Side-chain changes in a minibinder against an OmpA family protein

The starting design is a 79-residue minibinder that lays its first strand alongside a strand of its target, an OmpA family protein from Streptosporangiaceae.

Starting design: MELLDALLRFTAEIEGEEREAVLLRTAEPEPTGDPNVLAHHFEDPEGEPYTLKIEPVEDGLLIESQISGVRRYFRAKEQ

Target: MRRHVLAALPVVAALIGPTPAAEVPDANLREAVLDLTLTVEPLQTETGDGPLTKITISSDVLFAFDRAALTPVAARHLAGIAERLRTATGTVRVDGYTDAKGTNAYNAALSRRRAESVKQELDRILGGTPAIVASGHGEADPVAPNTKGGKDDPAGRAKNRRVVIRFES

Structure prediction before any mutation:
Amino acid sequence: MRRHVLAALPVVAALIGPTPAAEVPDANLREAVLDLTLTVEPLQTETGDGPLTKITISSDVLFAFDRAALTPVAARHLAGIAERLRTATGTVRVDGYTDAKGTNAYNAALSRRRAESVKQELDRILGGTPAIVASGHGEADPVAPNTKGGKDDPAGRAKNRRVVIRFES
Amino acid sequence: MELLDALLRFTAEIEGEEREAVLLRTAEPEPTGDPNVLAHHFEDPEGEPYTLKIEPVEDGLLIESQISGVRRYFRAKEQ
């Protein structure tokens, strides 16, 4: 079992939190750089192929670490997606995926519960129409490598932690 | 850079462990008294607010917290 649960708050608090730190002169800011990497990523991506639309959303936005309950931010975000689904034809598919950390069985169960949480929230907003099918796939079908050169690749793992919503309009 | 449609992911290695945090934009950036610096408003997924003063520079961002006043340089990371 992993002894450490990654928490968002300590990293952000160390960087921008309420505790004052000594000011660094502008000329020295590059020399005072913390071992901290910042990336900017799309909140969601969307692809289309004829009538088919695929929306991919980071699980790190939708859920807390290792949880399947939606975050408060996720509920607001899914309301926007629900408006897209009001004109969908046929069945909407919600598919959950994880990175390759953890066992296959654990990841399959987590991704299934996550997809079901998304379905339940969309059903609540939409009143049960269109029909939505939720499935979990665990660590299958990575969209990016989980490792590079035999080493863990956090950026690839982040891309793999996703929920995919597929529908036709 | 499209901070309007994006999340910010902070990653650090702390005591041999990778730690990550994500922030989501909640409002349009606002002017400050410095024409090169905008105040950006974010929240984490739990809804906790953060305000960052951000100055774009040639190869990255200078980011200052209103709470701490500390500025840090962040290099733009290539794919």

All structures and outcomes here are computed predictions, plausible but not verified by measurement.

Binder Asp5, Leu7, Arg9 and Thr11 form backbone hydrogen bonds with target Leu43, Glu41, Thr39 and Thr37, respectively. Binder Leu8, Phe10 and Phe74 cover a hydrophobic surface made of target Leu15, Leu36, Leu38 and Val40. Salt bridges join binder Arg9 to target Glu41 and Asp60, and binder Glu18, Glu20 and Glu43 to target arginines. This design is the current lead until a mutant beats it.

1. Q: F10Q with V22R: good idea or bad idea for binding? A: Bad idea; predicted binding drops sharply. Binder Phe10 rests against target Leu15, Leu36 and Leu38 in the current lead, while binder Val22 only grazes target Asp60. The mutant cannot be placed reliably, so its contacts are unknown. Polar glutamine probably suits those leucines poorly, though the bulky new arginine may share the blame.

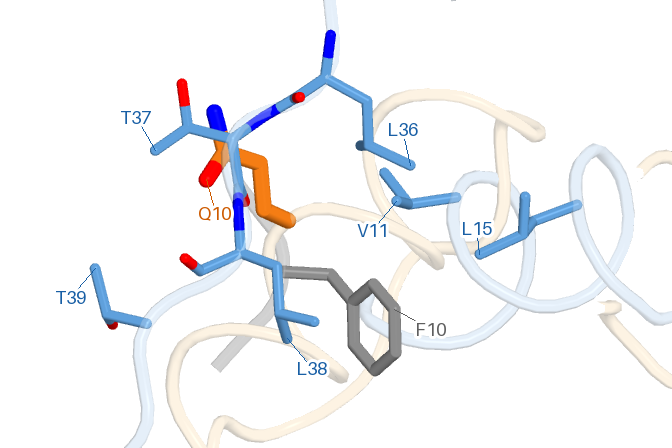
F10Q, with the mutant laid onto the earlier pose: old side chain gray, new one orange, and target residues, including Leu15, Leu36 and Leu38, blue. Here and below, any dashes link polar atoms that lie close in one sampled model; a bond that most other predictions lack is treated as absent in the text.

2. Q: What happens to binding if we go with L8F and S65H? A: It is predicted to improve, and this mutant becomes the current lead. Binder Phe8 meets target Leu38 and Val40 as leucine does, but its broader ring may cover them better. Binder His65 gives up serine's hydrogen bond to the backbone of target Ile16, while binder Tyr73 gains backbone pairing with target Leu34. Neither change can take sole credit.

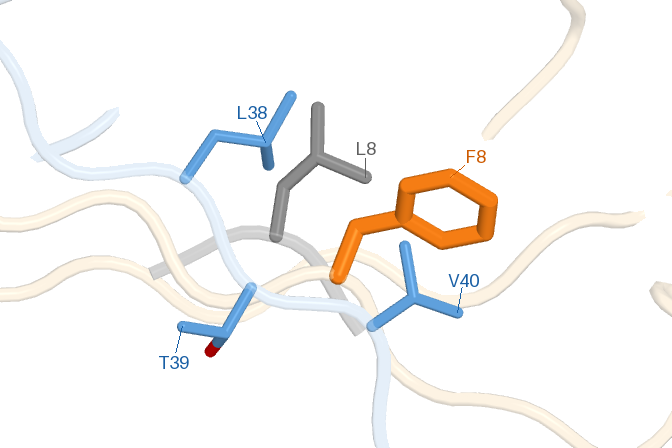
L8F beside target Leu38, Thr39 and Val40.

3. Q: Tighter or looser binding after L7V, V57T and E78L? A: Tighter, as modelled, and all three changes carry forward. Binder Val7 keeps the backbone bond to target Glu41 and leans against target Leu43 and Val61. Binder Thr57 makes no lasting contact. Binder Leu78 reaches target Leu38, unlike the glutamate it replaces, and its neighbours Lys77 and Gln79 bond to that residue's backbone. A better anchored final strand may explain the gain.

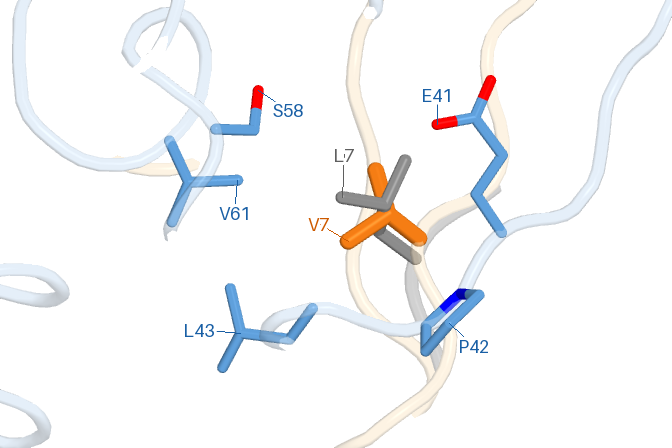
L7V near target Glu41, Leu43 and Val61.

4. Q: Relative to the current lead, would F8L and R19E be expected to raise or lower binding? A: Lower it, most likely by a lot. Binder Leu8 holds target Leu38 but, unlike phenylalanine, misses Val40. Binder residue 19 trades a faint touch on target Ala14 for contact with target Leu6. Reduced hydrophobic cover is a plausible cause, although the charge reversal could also matter.

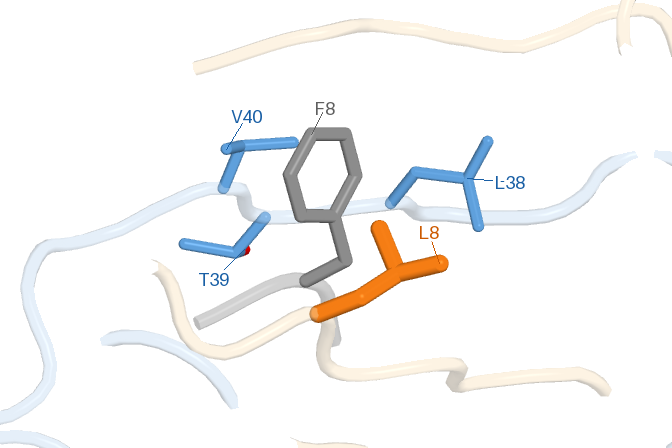
F8L beside target Leu38, Thr39 and Val40.

5. Q: Do R72M and K77H give better affinity than the current lead has? A: No, poorer predicted affinity. Binder Arg72 hydrogen-bonds to target Thr19, whereas Met72 settles against target Val12 and Ile16. Binder His77 preserves the backbone bonds to target Leu36 and Leu38. The pose shifts, and binder Ala21, Leu23 and Ile63 lose contacts with target Val12 or Ile16, so methionine may gain its place at their expense.

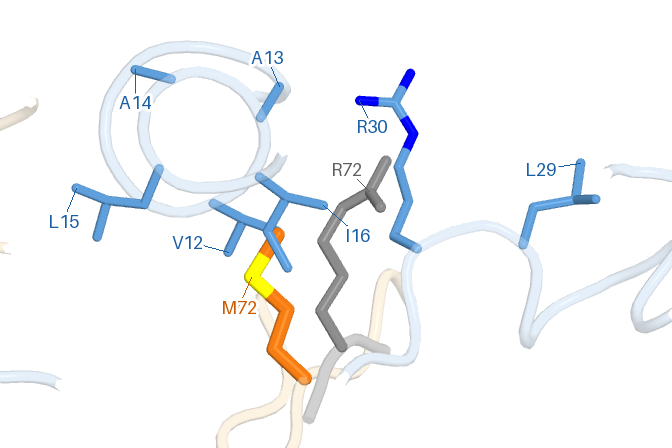
R72M with target Val12, Ile16, Leu29 and Arg30.

6. Q: R19G with Y73S: good idea or bad idea for binding? A: Neither, really. Predicted binding holds steady, and the current lead stays. Binder residue 19 only skims the target either way. Binder Ser73 loses tyrosine's contacts with target Leu29, Arg30, Val33 and Leu34. The pose shifts, and new contacts, such as binder Phe10 with target Ile16, may compensate.

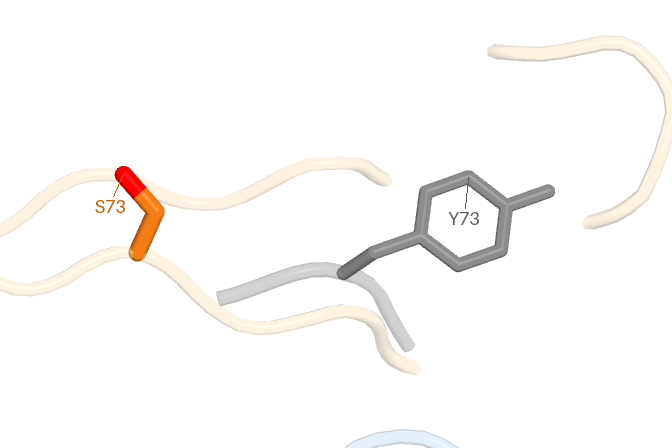
Y73S, with the old binder laid onto the new pose and no target residue near enough to draw.

7. Q: What happens to binding if we go with E46S and L62A? A: Nothing really; it is predicted to be roughly unchanged, and neither change is kept. Binder residue 46 brushes target Pro72 as either glutamate or serine. Shortening binder Leu62 removes its contact with target Leu29, which suggests that this contact contributes little.

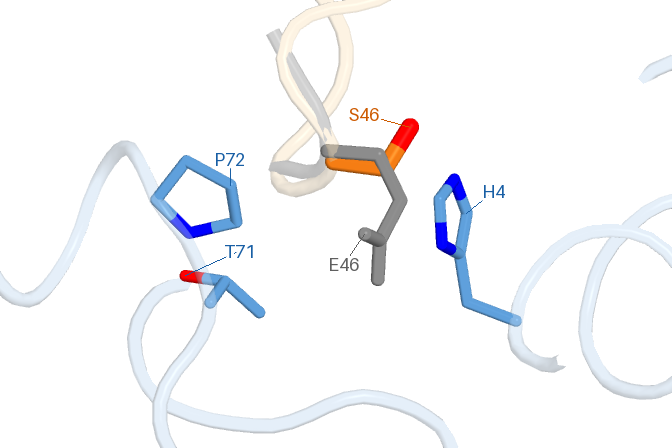
E46S near target His4, Thr71 and Pro72.

8. Q: Tighter or looser binding after R19I and F74Y? A: Neither, by prediction, so the current lead stands. Binder Tyr74 lies against target Ile16, Leu34 and Leu36 just as phenylalanine does, so the added hydroxyl seems tolerated. Binder residue 19 merely swaps a glancing contact with target Ala14 for one with Leu15.

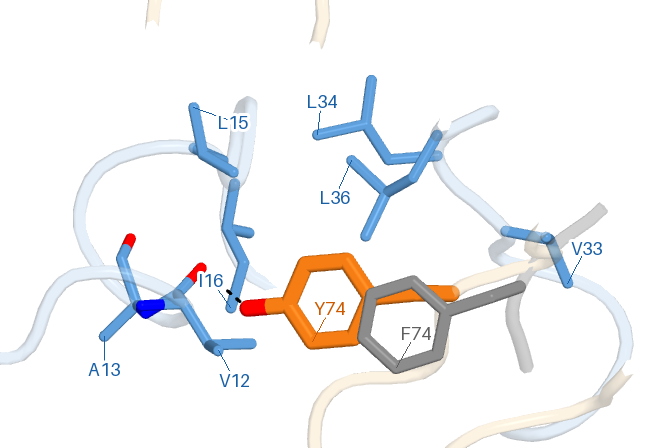
F74Y among target Ile16, Leu34 and Leu36.

9. Q: Relative to the current lead, would F8L and L78E be expected to raise or lower binding? A: Lower it, most likely, and steeply. Both changes restore starting residues. Binder Leu8 loses target Val40, and binder Glu78 lets go of target Leu38, a nonpolar partner ill suited to a carboxylate. The changes probably weaken the grip on the same patch from different strands.

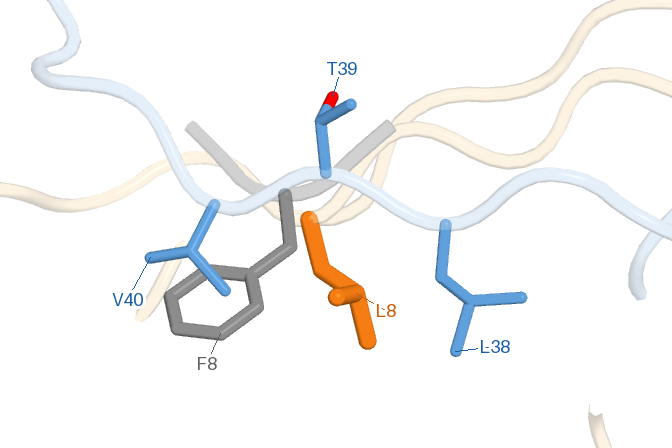
F8L with target Leu38, Thr39 and Val40.

10. Q: Do F8L and E13L give better affinity than the current lead has? A: No, computed affinity is poorer. Binder Glu13 has only a light touch on target Leu34 and Asp35, and Leu13 has no stable contact. Binder Leu8 again falls short of target Val40, a recurring loss that makes position 8 the likelier cause.

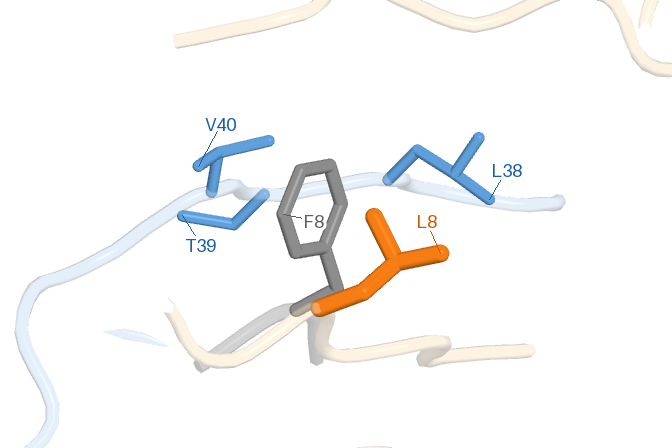
F8L next to target Leu38, Thr39 and Val40.

11. Q: F8L with F74L: good idea or bad idea for binding? A: Bad idea; modelled binding drops. Binder Leu8 once more misses target Val40. Binder Leu74 keeps target Leu36 and picks up Leu15, but loses Ile16 and Leu34. Both positions remain hydrophobic, so side-chain size and shape appear to matter too.

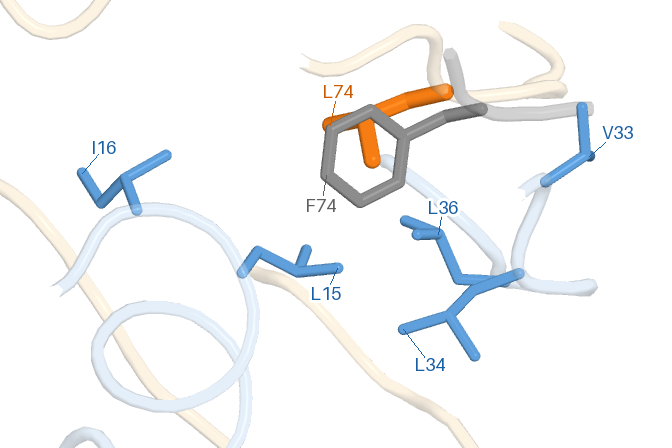
F74L among target Leu15, Ile16, Leu34 and Leu36.

12. Q: What happens to binding if we go with D5A and K77E? A: It is expected to stay about the same, and the changes are not kept. Binder Ala5 retains the backbone bond to target Leu43, which uses no side-chain atoms. Binder Glu77 loses the backbone bonds to target Leu36 and Leu38, while binder Phe10 gains target Leu15. The contacts do not clearly explain why that loss costs so little.

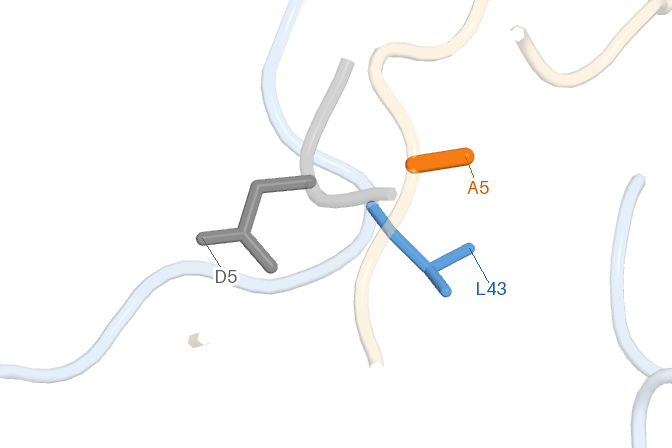
D5A beside target Leu43.

13. Q: Tighter or looser binding after E18P and D59S? A: Neither, really, as computed; the current lead remains. Binder Glu18 forms a salt bridge with target Arg157, and binder Asp59 with target Arg30. Both bridges vanish in the mutant. They may be worth little, or relief of the repulsion between binder Glu18 and target Asp152 may offset their loss.

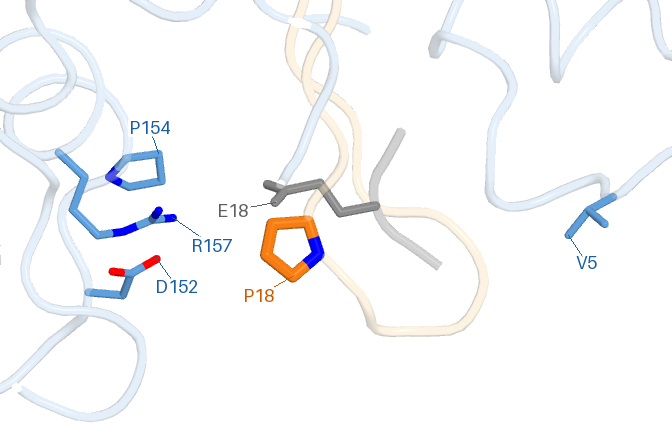
E18P near target Asp152, Pro154 and Arg157.

14. Q: Relative to the current lead, would L23H and D59A be expected to raise or lower binding? A: Lower it, most likely. Binder His23 exchanges leucine's hydrophobic contact with target Val12 for a hydrogen bond to the backbone of target Ile16, and binder Ala21 also leaves Val12. Binder Ala59 loses the bridge to target Arg30, but the previous mutant tolerates that, making the more polar histidine the main suspect.

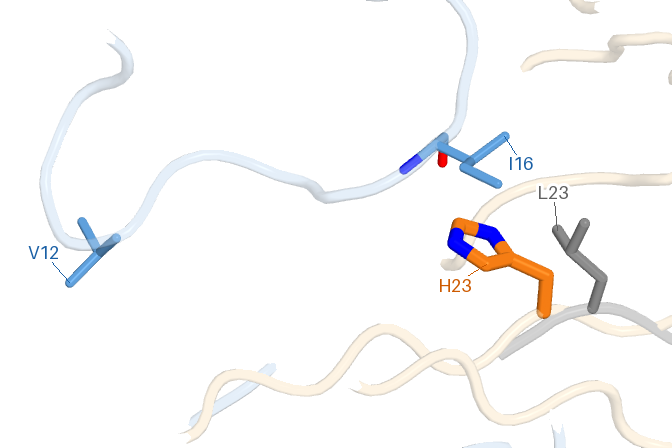
L23H beside target Val12 and Ile16.

15. Q: Do F8G and D44E give better affinity than the current lead has? A: No, far poorer predicted affinity. No trustworthy bound arrangement emerges. Binder Asp44 scarcely reaches target Val73 in the current lead, whereas binder Phe8 covers target Leu38 and Val40. Glycine removes that side chain and tends to destabilize strands, so it is probably the more damaging change.

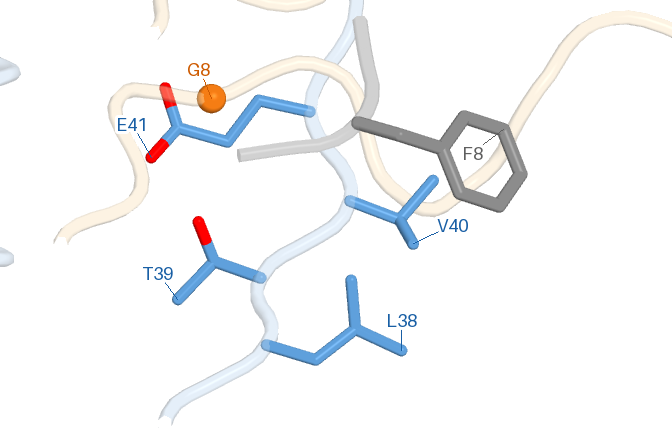
F8G, with the mutant laid onto the earlier pose, near target Leu38, Thr39, Val40 and Glu41.

16. Q: A6Q with E64R: good idea or bad idea for binding? A: Good idea; predicted affinity rises greatly, and this mutant becomes the current lead. Binder Ala6 only grazes the target, while the longer Gln6 rests on target Val40. Nearby, binder Met1 gains target Glu41 and Pro42, so this end of the strand may be better seated. Binder residue 64 makes no persistent contact before or after, though an indirect contribution remains possible.

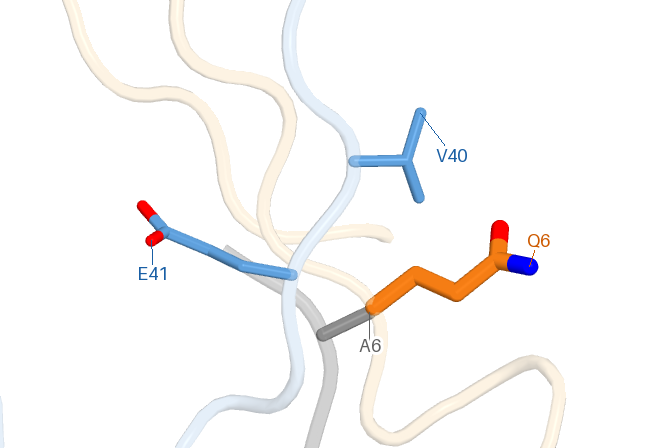
A6Q beside target Val40 and Glu41.

17. Q: What happens to binding if we go with D5A, F10Y and I67P? A: It is predicted to get much weaker. Binder Ala5 keeps its backbone bond to target Leu43 and adds packing there. Binder Tyr10 holds target Leu36 and Leu38 but trades Ile16 for Val12. Binder Pro67 loses isoleucine's contact with target Gly17, and binder Met1 leaves target Glu41 and Pro42. Since mutant 12 tolerates D5A, the likelier causes are a hydroxyl in a nonpolar site and a proline interrupting a strand.

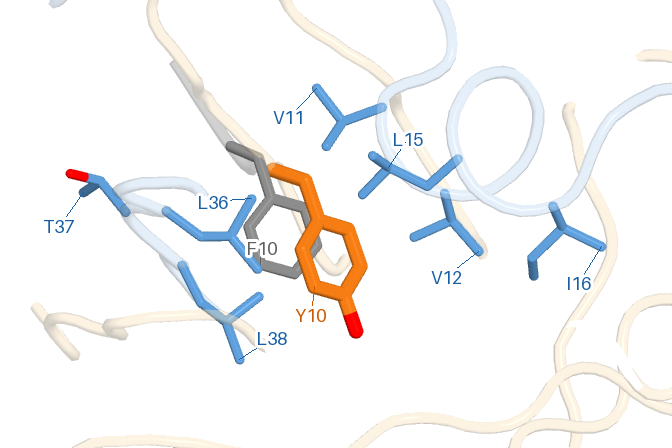
F10Y among target Val12, Ile16, Leu36 and Leu38.

The best design overall is mutant 16, which carries A6Q, L7V, L8F, V57T, E64R, S65H and E78L. It has a confidently modelled interface and is predicted to bind far better than the start.

Final design: MELLDQVFRFTAEIEGEEREAVLLRTAEPEPTGDPNVLAHHFEDPEGEPYTLKIEPTEDGLLIRHQISGVRRYFRAKLQ

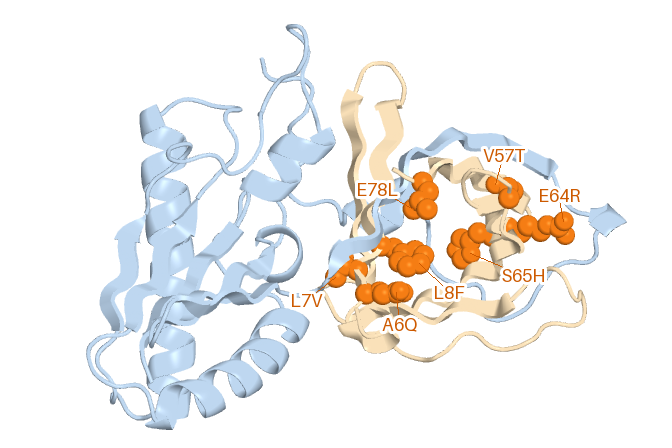
The final complex, with the target pale blue, the binder pale orange and side chains that differ from the start as orange spheres.

The predictions favor a binder that pairs with the target's long strand and covers its hydrophobic side chains. The binder's first strand and the loop before it follow target Thr37 to Leu43, and its last strand and flanking loops follow target Arg30 to Leu38. The best-supported choice is phenylalanine at binder position 8, spanning target Leu38 and Val40. Also favored in the binder, though never tested singly, are phenylalanine at 10, an aromatic ring at 74, leucine at 23 and 78, and Gln6 together with Arg64. Binder positions 18, 19, 46 and 62 appear more forgiving. The things to avoid are a smaller side chain at binder position 8, polar replacements facing the target's leucines or Val12, and probably methionine at binder position 72 or proline at 67.